Designing a minibinder against ribosomal RNA small subunit methyltransferase F

An aspartate stands out on a helix of this target, a negative charge beside nonpolar valines and a leucine. The protein is ribosomal RNA small subunit methyltransferase F from Bacteroidales, possibly just one domain of it. All structures and outcomes here come from computer prediction, and none has been measured experimentally.

Target: MPVYRFLPGRTRGEGFFLALLRRTAPAELRRERRKKARPCKQTPVQGGKTAAAWLADAGDFKLFRPSEAHIAAVRQSLFDDVERVCATVRAVSVGILVAEEKGRKLVPRHELALSIQLAGDAFPRAELSPDEALAYLRREVLTLPPDVARGYVVATFEDRPLGFLNNLGSRANNLYPSEWRIRKL

Starting binder: MPLRVYKLYMRRVNNDTGDEVIVNAEAVARSEGDILDLMDDLRALVAENSDIDIAVEGERPYRPRR

This is the structural model for those sequences.
Amino acid sequence: MPVYRFLPGRTRGEGFFLALLRRTAPAELRRERRKKARPCKQTPVQGGKTAAAWLADAGDFKLFRPSEAHIAAVRQSLFDDVERVCATVRAVSVGILVAEEKGRKLVPRHELALSIQLAGDAFPRAELSPDEALAYLRREVLTLPPDVARGYVVATFEDRPLGFLNNLGSRANNLYPSEWRIRKL
Amino acid sequence: MPLRVYKLYMRRVNNDTGDEVIVNAEAVARSEGDILDLMDDLRALVAENSDIDIAVEGERPYRPRR
Repeated sequence: MPVYRFLPGRTRGEGFFLALLRRTAPAELRRERRKKARPCKQTPVQGGKTAAAWLADAGDFKLFRPSEAHIAAVRQSLFDDVERVCATVRAVSVGILVAEEKGRKLVPRHELALSIQLAGDAFPRAELSPDEALAYLRREVLTLPPDVARGYVVATFEDRPLGFLNNLGSRANNLYPSEWRIRKL
Repeated sequence: MPLRVYKLYMRRVNNDTGDEVIVNAEAVARSEGDILDLMDDLRALVAENSDIDIAVEGERPYRPRR
């Protein structure tokens, strides 16, 4: 069964040629070490129920906080290994980044909007015109139709998710990551 | 003596379920040899029923904390 969740070449910008350099030391060197670390503890995560509601098939995942502010999701069969790895190195990203806690709110992460694991009914969707889609990618503020609910909304173009907006009614604040912003053309 | 920050890409697959996860991480080391040793340590942490692929995706000079 194919599993198509993480496309490494798309997240770096350097392309596929670096992916061919992933092979490492021979397997026999690994056998000299203990194969099993200590069992990982199952710890409930604050805000996990809200974040779980945003995931399709949330029961297949373990939610955890890779940092104080973030909630991530990993398949349950992989959680113990991920926890051990994260205790050993500084993880920059792990699994699906679902939410970030800002003040007293959980804000959905951009990575969730683009994930196939986003639950289809988690957020209202707003289909953008071509001009609105370009404005979104420039991180401009948009105005959504009055019938779109307030709160977090997935912006779409040609039925593809672009990212999140926070619809305040009179305007919708742009949550597209600033580092990916396009310039005016 | 300049330390370097190495960017690690890790792909973990559970061979019983086919599930996979990607972890991107950074590690500070003096040389690529030290990173290869770390990569061996990371492979030893995962469960017996699984594979882990680890690759160095890039490096940059380490800058001391503020």

The 66-residue binder pairs its second strand with the target's backbone between Arg90 and Gly95, while its first strand and helix meet the helix carrying that aspartate, Asp81. Each trial mutates the reference, the best design so far, and is compared with it.

Trial 1. Binder Asn24, on the second strand, pairs with the backbone of target Val92 and Ser93 and makes a further hydrogen bond to Ser93. What does Asn24Tyr do? Prediction: The mutation is harmless, but is not kept. Tyrosine packs on Ser93 in place of the extra bond, and the backbone pairing survives, probably cushioning the change.

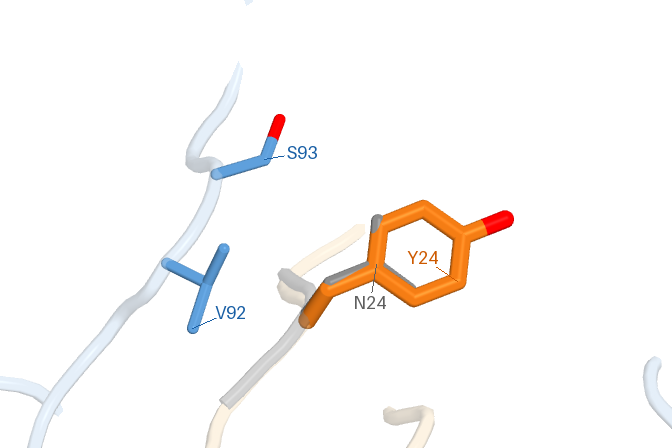
Asn24Tyr beside target Val92 and Ser93, with the old side chain gray, the new one orange and target residues blue. These views use one predicted model apiece and draw its polar contacts as dashes; the text follows the consensus of the predictions, so the two can differ.

Trial 2. Binder Ala29, further along that strand, has no steady target contact. How does Ala29Gln fare? Prediction: It is very harmful, leaving no reliable pose. No lost contact explains this; glutamine may crowd the binder's own fold.

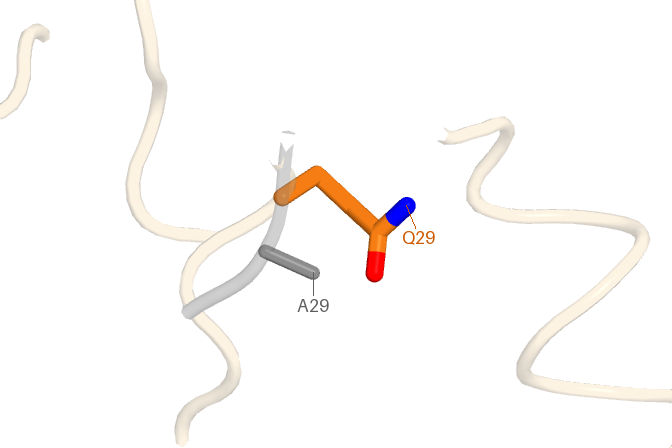
Ala29Gln, with no target residue near enough to show.

Trial 3. Binder Glu57, on the third strand, also lacks a steady partner. What follows from Glu57Leu? Prediction: Harm is expected. The pose shifts and leucine only grazes target Phe16 and Phe17. Perhaps a wholly nonpolar side chain is a poor fit here.

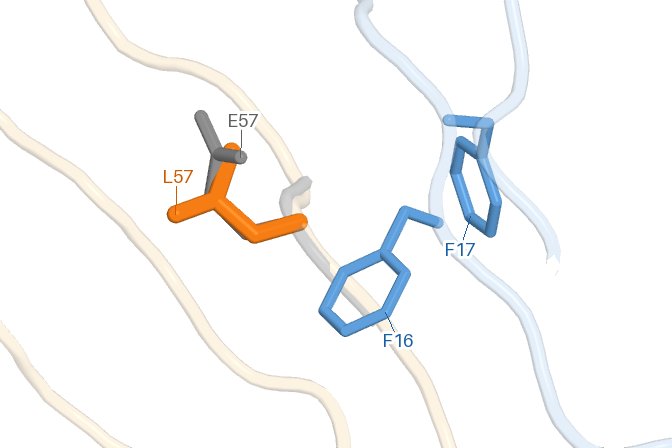
Glu57Leu near target Phe16 and Phe17.

Trial 4. Binder Glu26, on the second strand, pairs with the backbone of target Arg90, forms a salt bridge with it and packs on Val92. What happens when it and the unengaged Glu57 are shortened in Glu26Asp + Glu57Asp? Prediction: The pair is harmless, and the reference stands. Asp57 remains unengaged, while Asp26 loses only the salt bridge, which therefore seems dispensable.

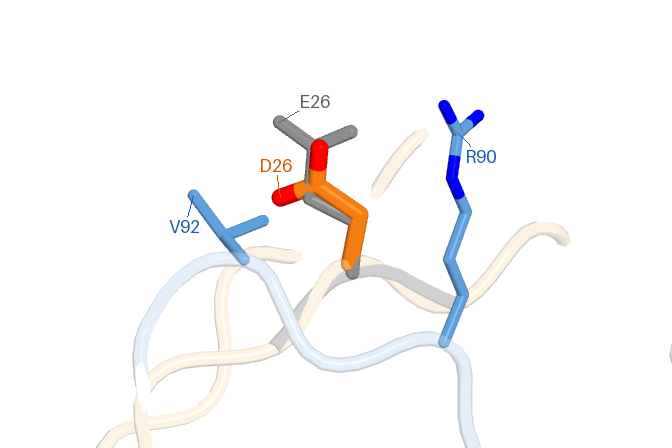
Glu26Asp with target Arg90 and Val92.

Trial 5. Binder Asp19, on the second strand, packs on target Arg75 and Leu78, forms a salt bridge with Arg75 and hydrogen-bonds to Ser77. The binder's helical Asp41 forms a salt bridge with target Arg33. What comes of Asp19Asn + Asp41Ser? Prediction: The combination is severely harmful, and no dependable pose emerges. Removing negative charges opposite arginines is a plausible cause, but neither mutation can be singled out.

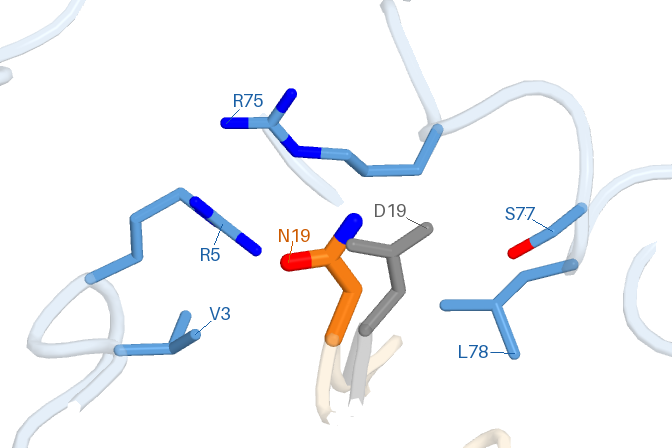
Asp19Asn, overlaid on the reference pose, near target Arg75, Ser77 and Leu78.

Trial 6. Binder Ala25, on the second strand, rests against target Val89. How does Ala25Val compare? Prediction: It is harmless and is not adopted. Valine still meets Val89. Binder Glu26 loses its backbone bond and salt bridge to Arg90, perhaps offset by binder Asn14 and Glu32 reaching target Leu78 and Phe6, respectively.

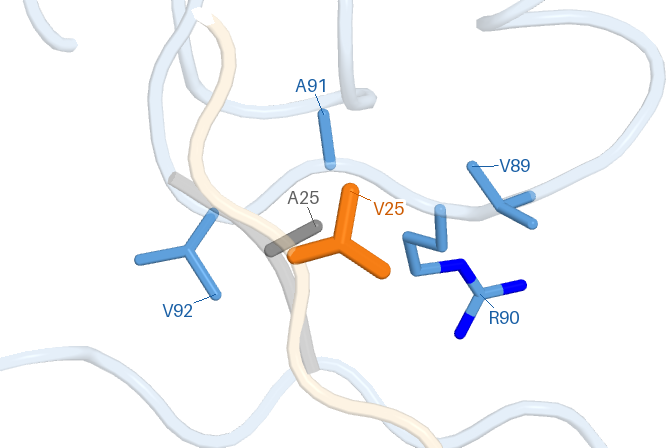
Ala25Val beside target Val89, Arg90, Ala91 and Val92.

Trial 7. Binder Asp19 meets target Arg75, Ser77 and Leu78, while Glu57 has no steady contact. What does Asp19Glu + Glu57Asp do? Prediction: This pair is harmful. Glu19 retains Arg75 and Ser77 but leaves Leu78, and Asp57 stays unengaged. Since Asp57 was tolerated in trial 4, the longer Glu19 is the likelier cause, though it is not tested alone.

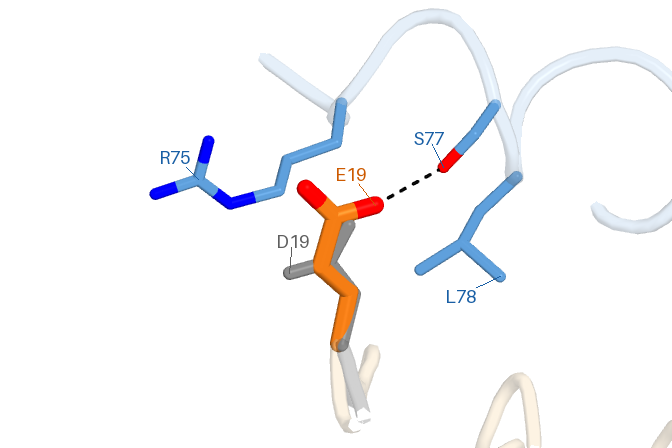
Asp19Glu with target Arg75, Ser77 and Leu78.

Trial 8. Neither binder Tyr9, on the first strand, nor Glu48, in a loop, steadily touches the target. What is the effect of Tyr9Leu + Glu48Phe? Prediction: Together they are harmful. The pose moves but neither gains a partner, so the contacts offer no explanation.

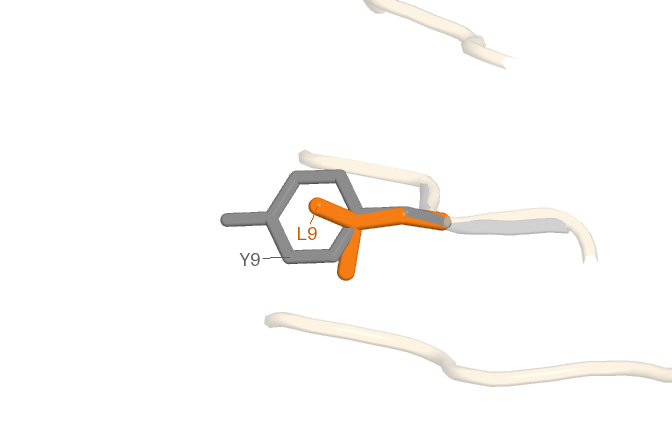
Tyr9Leu, with no target residue close enough to draw.

Trial 9. Binder Val23, on the second strand, packs against target Val94. What happens with Val23Ser? Prediction: The change is harmful. Serine still touches Val94, but the pose shifts, breaking the salt bridges from binder Arg12 to Asp81 and binder Glu26 to Arg90. Small, polar serine probably supports the strand and covers Val94 less well.

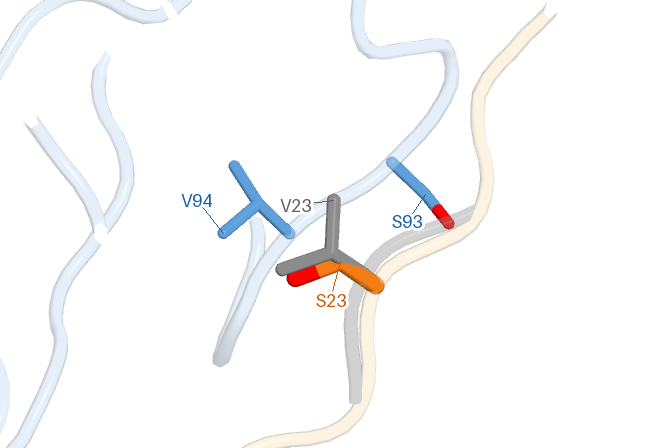
Val23Ser next to target Ser93 and Val94.

Trial 10. Binder Glu57 has no lasting target contact. How does Glu57Thr fare? Prediction: It is harmless, and the reference is unchanged. Threonine just brushes target Leu18. Like glutamate and aspartate it has a polar group, which may be why it is tolerated where leucine is not.

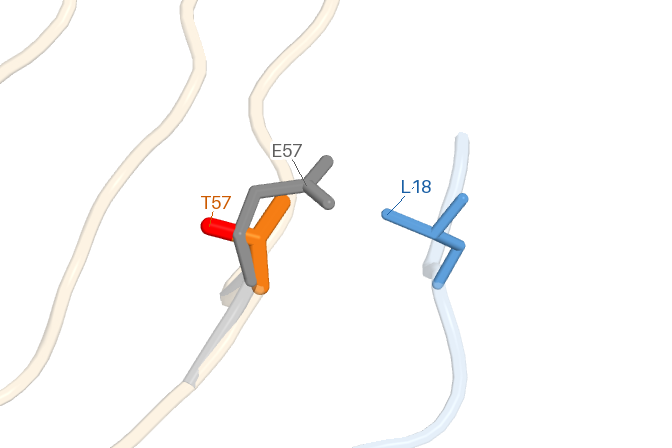
Glu57Thr near target Leu18.

Trial 11. Binder Glu48 sits in a loop without a steady partner. What does Glu48Pro bring? Prediction: A harmless change, not carried forward. Proline gains no contact, and neighboring Ala47 loses its backbone hydrogen bond to target Asp81, suggesting that this bond can be spared.

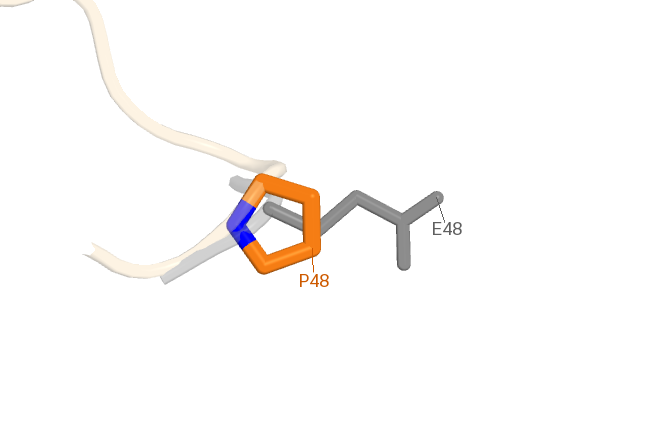
Glu48Pro, with no target residue within drawing range.

Trial 12. Binder Val46, in the same loop, packs on target Asp81. What follows from Val46Trp? Prediction: The mutation is harmful. Tryptophan reaches Val85 as well as Asp81, but the pose shifts, so the bulky ring may cost more in fit than it adds in contact.

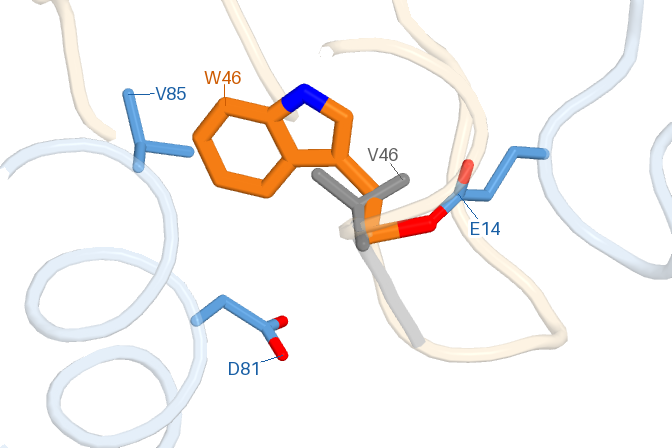
Val46Trp among target Glu14, Asp81 and Val85.

Trial 13. Binder Ser50, on the third strand, only skims target Asp81. How does Ser50Val fare? Prediction: It is strongly helpful and becomes the reference. Valine packs on target Leu78. Binder Asn14 also reaches Leu78 as Arg12 and Asp19 leave it, and Arg12 gains Val85. Valine probably helps by covering the leucine with nonpolar surface, and its branched shape suits a strand.

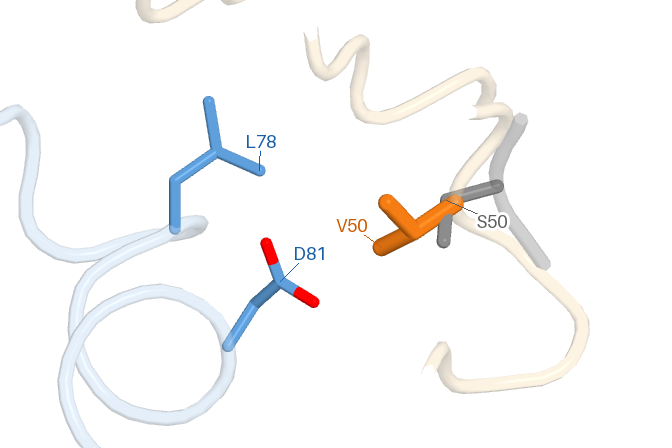
Ser50Val with target Leu78 and Asp81.

Trial 14. Binder Arg12, on the first strand, now packs on target Asp81 and Val85 and forms a salt bridge with Asp81. Ile52, on the third strand, has no steady contact. What does Arg12Phe + Ile52Leu do? Prediction: The pair is helpful and joins Val50 in the reference. The salt bridge goes, but Phe12 lies across Leu78, Asp81, Val82 and Val85, while Leu52 grazes Val85. Broader nonpolar packing may outweigh the lost charge pair, although neither mutation is tested separately.

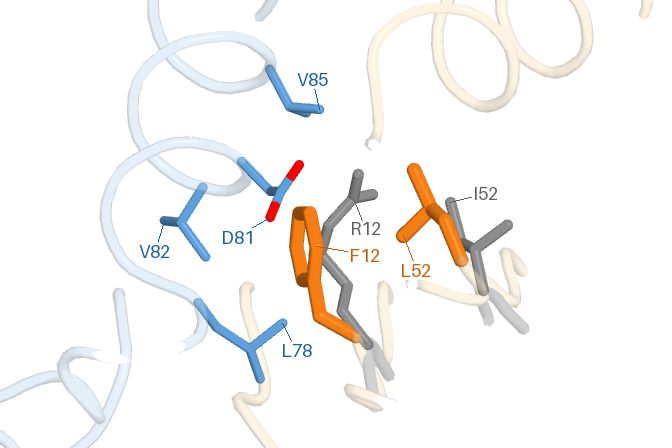
Arg12Phe + Ile52Leu against target Leu78, Asp81, Val82 and Val85.

Trial 15. Binder Leu38, on the helix, now makes only glancing contact with target Thr88. What comes of Leu38Met? Prediction: It is harmless and is not kept. Methionine packs on Val89 while binder Leu42 loses Thr88, apparently an even trade.

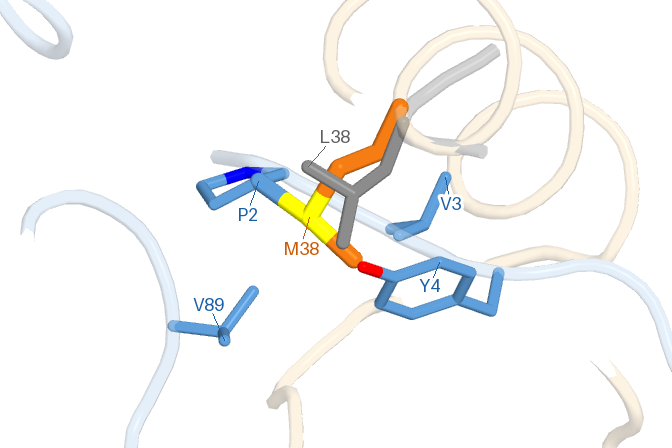
Leu38Met near target Pro2, Val3, Tyr4 and Val89.

The best design carries Arg12Phe + Ser50Val + Ile52Leu. It is predicted to be far better than the start, with a confidently modelled interface.

Final binder: MPLRVYKLYMRFVNNDTGDEVIVNAEAVARSEGDILDLMDDLRALVAENVDLDIAVEGERPYRPRR

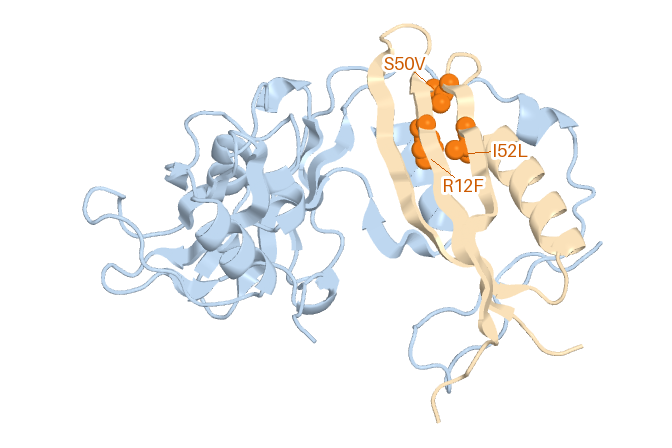
The final complex, with the target pale blue, the binder pale orange and the changed side chains as orange spheres.

The predictions favor nonpolar cover for target Leu78, Val82 and Val85, around Asp81. Valine at binder position 50 has the clearest support, followed by Phe12 together with Leu52, with Met10 and Val21 completing the patch. They also favor a strand paired with the target backbone through binder Ile22, Asn24 and Glu26, with nonpolar Val23 facing Val94.

Aspartates at binder positions 19 and 41 appear worth keeping: in the final model, Asp19 meets target Arg75 and Ser77, and Asp41 meets Arg30. Salt bridges to target Asp81 and Arg90 seem optional. The predictions argue against glutamine at binder position 29, serine at 23, tryptophan at 46, leucine at 57, and the pairs Asp19Asn + Asp41Ser, Asp19Glu + Glu57Asp and Tyr9Leu + Glu48Phe.